User: A leucine on one helix of my target, a STAS/SEC14 domain-containing protein from Archangium, sits ringed by side chains from my 73-residue minibinder.

Target: MDVDKQHALIDLVLDGLIRQEEMRKLAEEFKSIIRKLSGRSIKVKADMRTLRASSPEVAEMLGEVQRYAVQHGVMRMAELVNSPLVALQLNRLERESGAAKIVRRFGDDQTALHWLLHGERASLSA

Starting binder: QLSLKELLEKFESQLQEIKEYLKYYIVYPKNKSEEDEEQEESFRPYLKEILTLYRKIKKATKIVKRILKEENQ

In silico complex, binder last:
């Protein structure tokens, strides 16, 4: 998990089948970073292209992390997703956590990063 | 851009992923508590969405297989 403090950007990679203990550690680290960035317009880039669909228990933990993010100042969350099953799981979690309003999905890192930094305004063609 | 064979491999991988998820988390709930049963009930609408996705991918797989078979004739 990497942090760009200049832009208040948290860069996450979620890979494979995440076990409950791994999700707990990720949640603790993520919440700690959010607290350190308190008062900033926090942006999250989540690369989930190699993520496998989570067990119900781990998915519930992810939903709680999403809810925490929404409640603590995350303004934009960009997701990179390949698996349609993972996308279904994320759709459900994002509706339940309230994160659906701040999430967009992208096919590549550059378009995701551009939206995270600039919002709906397109970068000028240069 | 995927060839038809590459697309078939992608679909078959997605079907296998869904089958394994359903088998692991739906068919074998052991040591059920009342909380586990409540979680199962809330999961049922998502089970329908998952099965719908599976059927769509399965249908697409059959179409690609038919096209590939016809190309070999």
């Amino acid at each position: 998990m990497d942090v760009d403090k200049q832009h208040a950007l948290i860069d996450l990679v979620l890979d494979g089948l995440i076990r409950q203990e791994e999700m707990r550690k990720l949640a603790e680290e993520f919440k700690s970073i959010i607290r350190k960035l308190s008062g900033r317009s926090i942006k999250v880039k989540a690369d989930m292209r190699t993520l496998r669909a989570s067990s119900p228990e781990v998915a519930e933990m992810l939903g709680e992390v999403q809810r925490y993010a929404v409640q603590h100042g995350v303004m934009r969350m960009a997701e990179l997703v390949n698996s349609p099953l993972v996308a279904l799981q994320l759709n459900r979690l994002e509706r339940e956590s309230g994160a659906a309003k701040i999430v967009r999905r992208f096919g590549d890192d550059q378009t995701a990063l551009h939206w995270l930094l600039h919002g709906e305004r397109a970068s000028l063609s240069a | 851009q995927l060839s038809l064979k590459e697309l078939l491999e992608k679909f078959e991988s997605q079907l296998q992923e869904i089958k394994e998820y359903l088998k692991y988390y739906i068919v074998y709930p052991k040591n059920k508590s009342e909380e586990d049963e409540e979680q199962e009930e809330s999961f049922r609408p998502y089970l329908k969405e998952i099965l719908t996705l599976y059927r769509k991918i399965k249908k697409a797989t059959k179409i690609v297989k038919r096209i590939l078979k016809e190309e070999n004739q």

How should I read the comparisons?

Expert: That is target Leu85. Every structure and binding outcome here is predicted by modelling, not measured. Each mutant is built on the best binder so far, the baseline, and compared with it.

User: Take E17D, Y21N, F43Y and L53M. Binder Glu17 and Tyr21 flank target Leu85 and hydrogen-bond to the target, Glu17 at Ser83, Tyr21 at Gln89 and the Ser54 backbone. Binder Phe43 grazes target Arg92, and Leu53 meets target Pro84 and Leu88. Stronger or weaker?

Expert: Much weaker, by prediction, with no reliable bound structure. The shorter side chains at 17 and 21 may miss their partners.

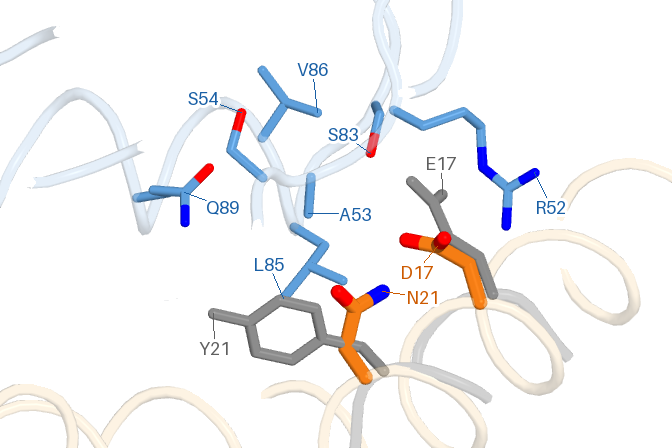
Y21N and E17D on the baseline pose near target Ser54, Ser83 and Leu85, with old side chains gray, new ones orange and target residues blue. Dashes in these pictures mark polar contacts in a single prediction; the text goes by what most predictions agree on, which may be fewer bonds.

User: Are I18L, Y21K, Y25Q and E49L together deleterious? Binder Ile18 and Tyr21 touch target Leu85, Tyr25 covers target Ser55 and Pro56, and Glu49 meets target Leu88.

Expert: Yes, predicted binding falls sharply, and no convincing complex forms. Losing both aromatic rings plausibly strips away broad packing surfaces.

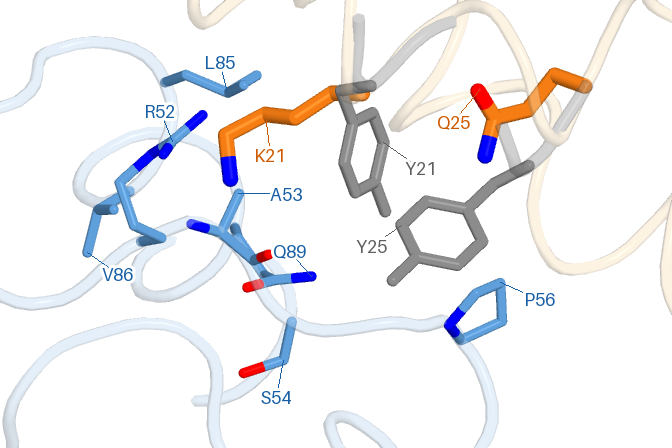
Y21K and Y25Q overlaid on the baseline pose, beside target Pro56 and Leu85.

User: With Y25D, F43M, I50L and I57E, do we lose affinity? Besides the contacts of binder Tyr25 and Phe43, Ile50 touches target Leu85 and Ile57 brushes target Pro84.

Expert: Yes, modelled affinity falls steeply, and the binder's placement is uncertain. Carboxylates may be poor neighbors for the target's nonpolar prolines.

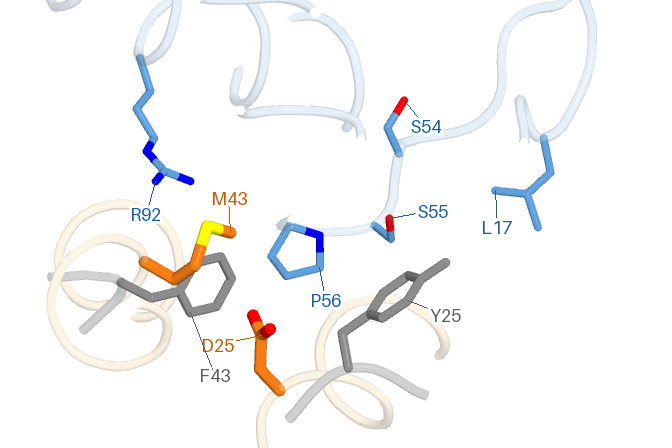
Y25D and F43M on the baseline pose, near target Pro56 and Arg92.

User: Should I prioritize Q14E, I18F, L53A and I57V? Binder Gln14, Leu53 and, faintly, Ile57 touch target Pro84, while Ile18 meets target Leu85.

Expert: No, expected binding is far worse, without a dependable pose. Trimming 53 and 57 could uncover target Pro84, while phenylalanine could crowd target Leu85.

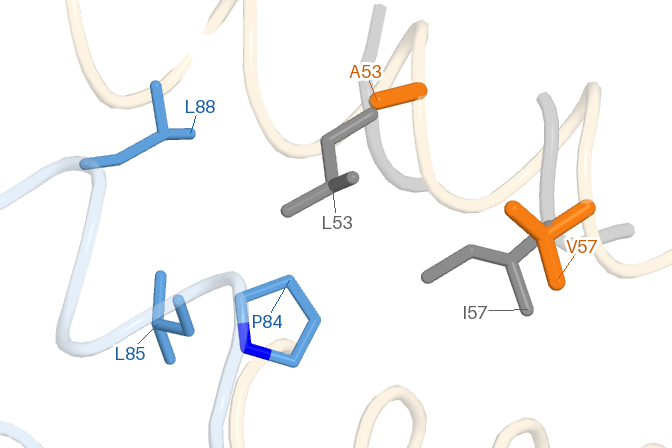
L53A and I57V superimposed on the baseline pose, by target Pro84 and Leu88.

User: Do Y24I, N31R and F43E enhance affinity? Of these binder positions, only Phe43 reaches the target, skimming its Arg92.

Expert: No, predicted affinity is comparable, so the baseline stays. None of the new residues makes steady contact. Binder Glu49 gains a salt bridge to target Arg95 while Glu20 loses one to target Arg52, perhaps an even trade.

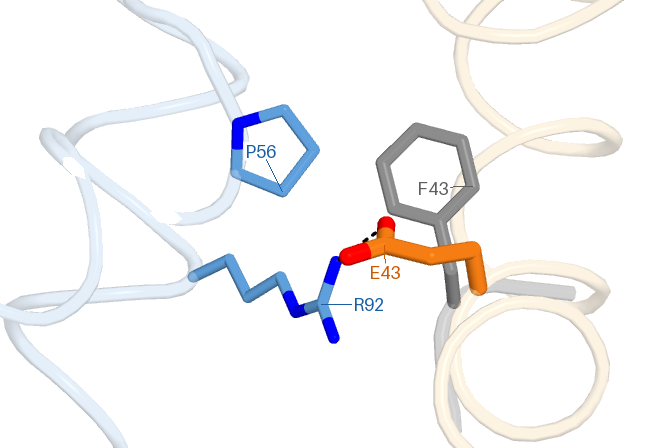
F43E with target Pro56 and Arg92.

User: Which way do Q14N, Y24I, V27A and Y46F shift affinity? Binder Gln14 rests on target Pro84 and Tyr46 on target Arg92; the others lack steady contacts.

Expert: Upward, by prediction, and this mutant becomes the baseline. Binder Asn14 keeps target Pro84, positions 24 and 27 stay clear, and Phe46 lies against target Leu88, Gln89 and Arg92. Shedding the hydroxyl may let the ring settle closer, though Y46F is not tested alone.

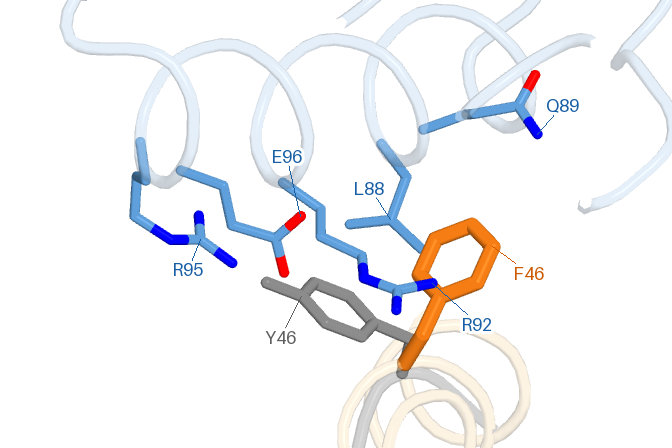
Y46F among target Leu88, Gln89 and Arg92.

User: Now N31R, I50M and L51K, where only binder Ile50 touches the target, at its Leu85 and Leu88. Stronger or weaker?

Expert: Far weaker in the model, with no trustworthy pose. Flexible methionine may fit those leucines less well than branched isoleucine, or lysine may disturb the binder's own packing.

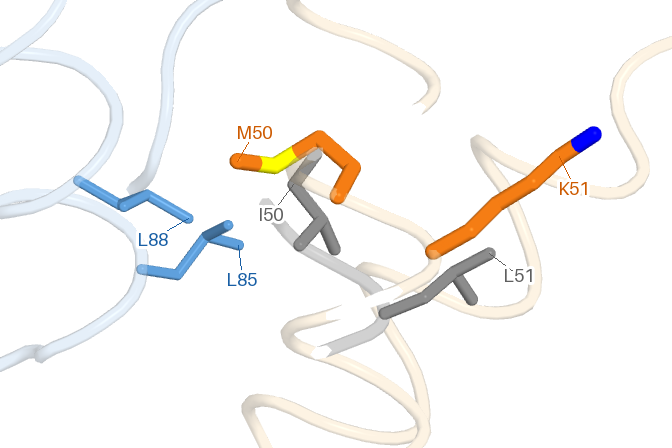
I50M and L51K on the baseline pose, near target Leu85 and Leu88.

User: Is combining N31R, Q39K, I50E and T61I deleterious? Again, only binder Ile50 has steady contacts, with those target leucines.

Expert: Yes, severely, the prediction says, and it finds no settled complex. Burying a charge against leucines is probably costly.

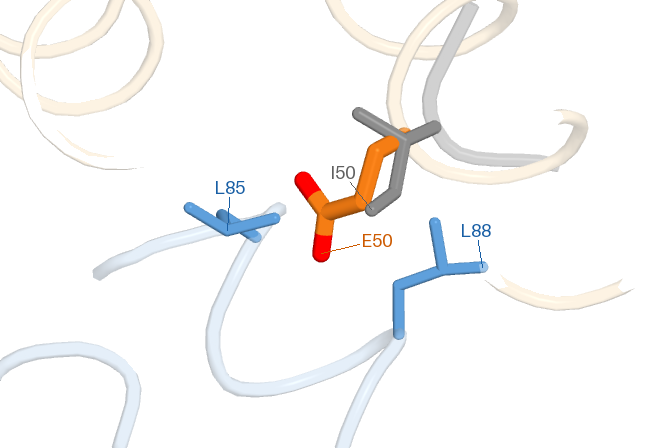
I50E overlaid on the baseline pose, facing target Leu85 and Leu88.

User: Do E17D, F46K, E49R and I50M cost affinity? Binder Glu17 hydrogen-bonds to target Ser83, and the other three touch target Leu88.

Expert: Yes, computed affinity drops greatly, leaving the pose unresolved. New positive charges may repel target Arg92 and Arg95, and aspartate may fall short of target Ser83.

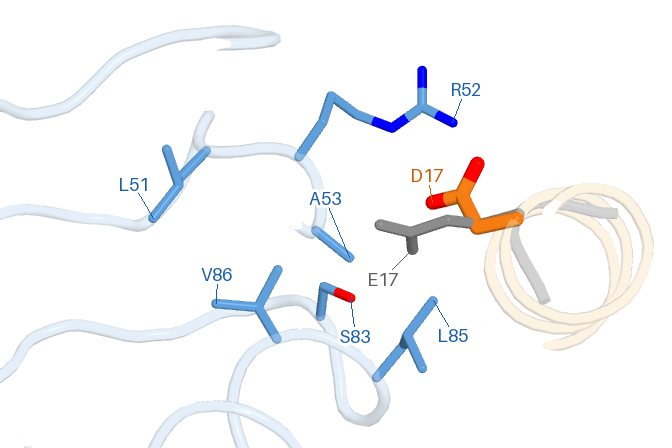
E17D on the baseline pose, beside target Ser83 and Leu85.

User: Does the mutant with E17F, Y25I, F46Y and I50R deserve priority? The old residues touch target Ser83, Pro56, Arg92 and Leu85, respectively.

Expert: No, predicted binding is much poorer, with no credible docking. Phenylalanine cannot keep the hydrogen bond and arginine puts charge on a greasy patch; either might be responsible.

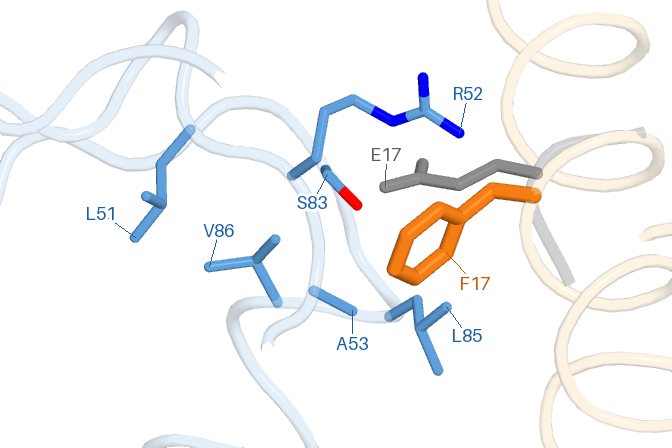
E17F superimposed on the baseline pose, near target Ser83 and Leu85.

User: Do N31R, E40A and P45E enhance affinity? None of these binder positions steadily touches the target.

Expert: Yes, predicted affinity is greatly enhanced, making this the baseline. Of the new residues, only Glu45 even grazes the target, at its Arg92. Elsewhere, binder Tyr21 adds packing against target Ser54, while binder Gln39 and Ser42 gain hydrogen bonds to target Glu60 and Arg92, respectively. The effect looks indirect: replacing proline and adding helix-friendly alanine may steady the second helix, though no change is isolated.

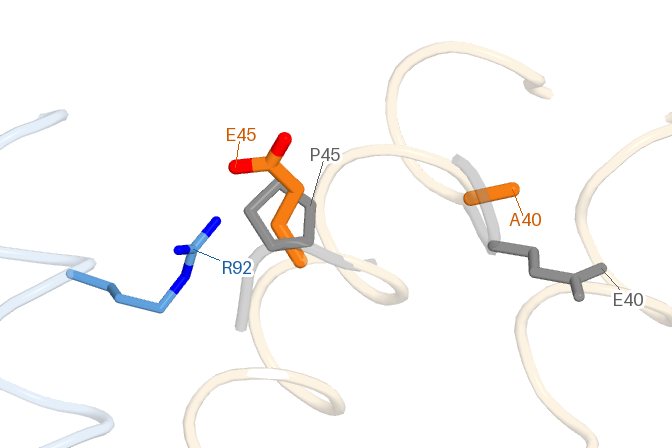
P45E and E40A with target Arg92.

User: Predict the direction for Y28F, F43L and E49Y. Binder Tyr28 and Phe43 now touch target Pro56, while Glu49 meets target Leu88 and forms salt bridges with target Arg92 and Arg95.

Expert: Downward; expected affinity drops sharply. Positions 28 and 43 still touch target Pro56, but binder Tyr49 keeps only target Leu88. Lost charge pairing is the likeliest cause, despite binder Glu20 regaining target Arg52.

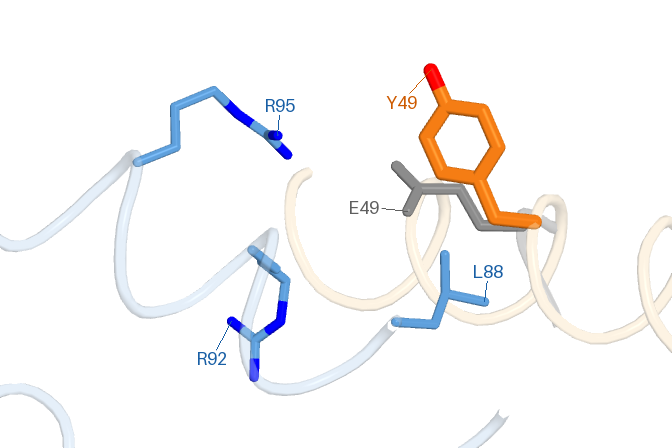
E49Y beside target Leu88, Arg92 and Arg95.

User: Stronger or weaker with Y28K, E49W and L53I? The old residues contact target Pro56, the target arginine pair, and target Pro84 and Leu88, respectively.

Expert: Much weaker, as modelled. Binder Lys28 makes no lasting contact, Trp49 merely brushes target Leu88, and Ile53 loses target Pro84. Lost packing probably compounds the missing salt bridges.

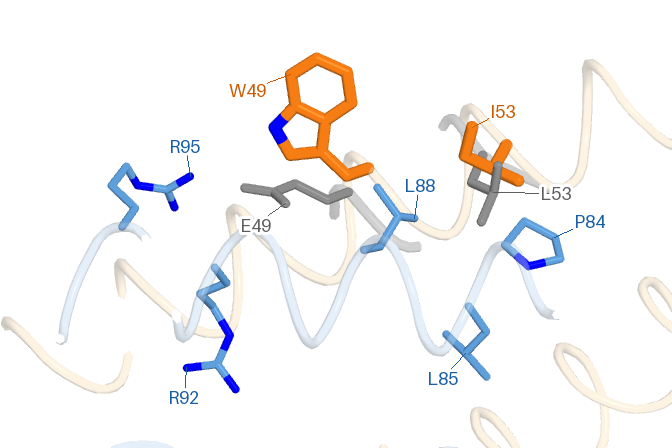
E49W and L53I near target Pro84, Leu88, Arg92 and Arg95.

User: Are N14D, I18V, Y21G and I57A deleterious? Binder Asn14 and, lightly, Ile57 touch target Pro84. Binder Ile18 and Tyr21 meet target Leu85, with Tyr21 also covering target Ala53 and Ser54.

Expert: Yes, predicted binding suffers badly. Binder Asp14 holds its contact, but Val18 and Gly21 scarcely reach target Leu85, and Ala57 loses touch. New hydrogen bonds from binder Tyr25 and Tyr28 apparently cannot make up for the hollowed pocket.

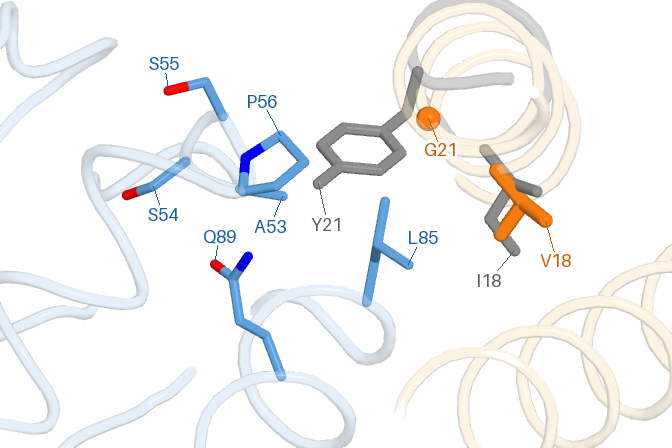
Y21G and I18V with target Ala53, Ser54 and Leu85.

User: Do we lose affinity with Y21M, Q39I and E49Y? The old residues bond to the target's Ser54 backbone, Glu60 and arginine pair, respectively.

Expert: Yes, computed affinity falls a long way. Binder Met21 still touches target Ala53 and Leu85, and Tyr49 meets target Leu88, but all those polar links vanish. Packing alone seems insufficient.

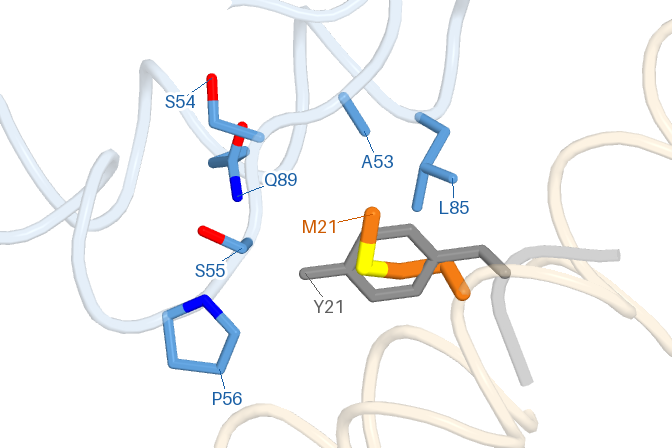
Y21M near target Ala53, Ser54 and Leu85.

User: Should I prioritize N14H, Y21K, Y28V and L53Q? Binder Asn14 and Leu53 touch target Pro84, Tyr21 target Leu85, and Tyr28 target Pro56.

Expert: No, modelled binding is far worse, with no clear bound arrangement. Polar replacements at 21 and 53 probably suit this nonpolar surface poorly.

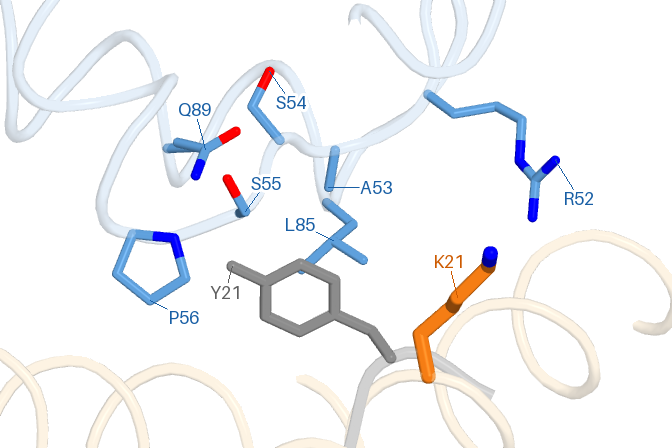
Y21K on the baseline pose, by target Ala53, Ser54 and Leu85.

User: Which design is best, and what does this target want?

Expert: The best carries Q14N, Y24I, V27A, N31R, E40A, P45E and Y46F, and is predicted to bind far better than the start.

Its sequence: QLSLKELLEKFESNLQEIKEYLKIYIAYPKRKSEEDEEQAESFREFLKEILTLYRKIKKATKIVKRILKEENQ

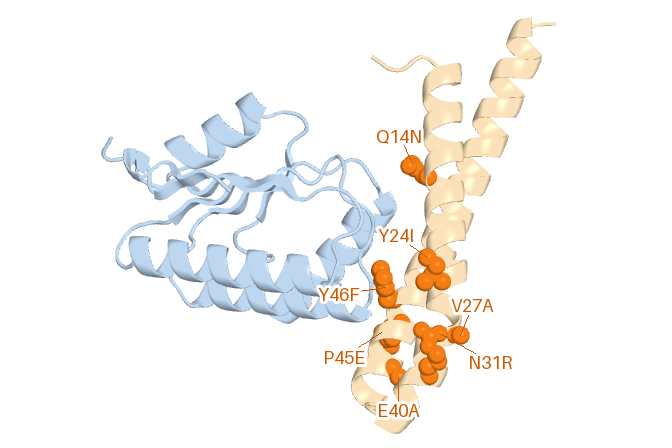
The whole final complex, target pale blue and binder pale orange, with side chains that differ from the start as orange spheres.

The predictions favor a nonpolar cradle for target Pro84, Leu85 and Leu88, built from binder Ile18, Phe46, Ile50 and Leu53, with Asn14 at the edge. Binder Tyr21 supplies both a ring against target Leu85 and a hydrogen bond to the target's Ser54 backbone. Aromatics at binder positions 25, 28 and 43 cover target Pro56.

Around that core, they favor matched polar partners: binder Glu17 for target Ser83, Gln39 for target Glu60, Ser42 for target Arg92, and Glu49 for target Arg92 and Arg95, on a binder without proline at 45. They disfavor charge at binder position 50, shrinking the cradle, and replacing Tyr21 or Glu49. Because the changes come in groups, each single-position preference remains an inference.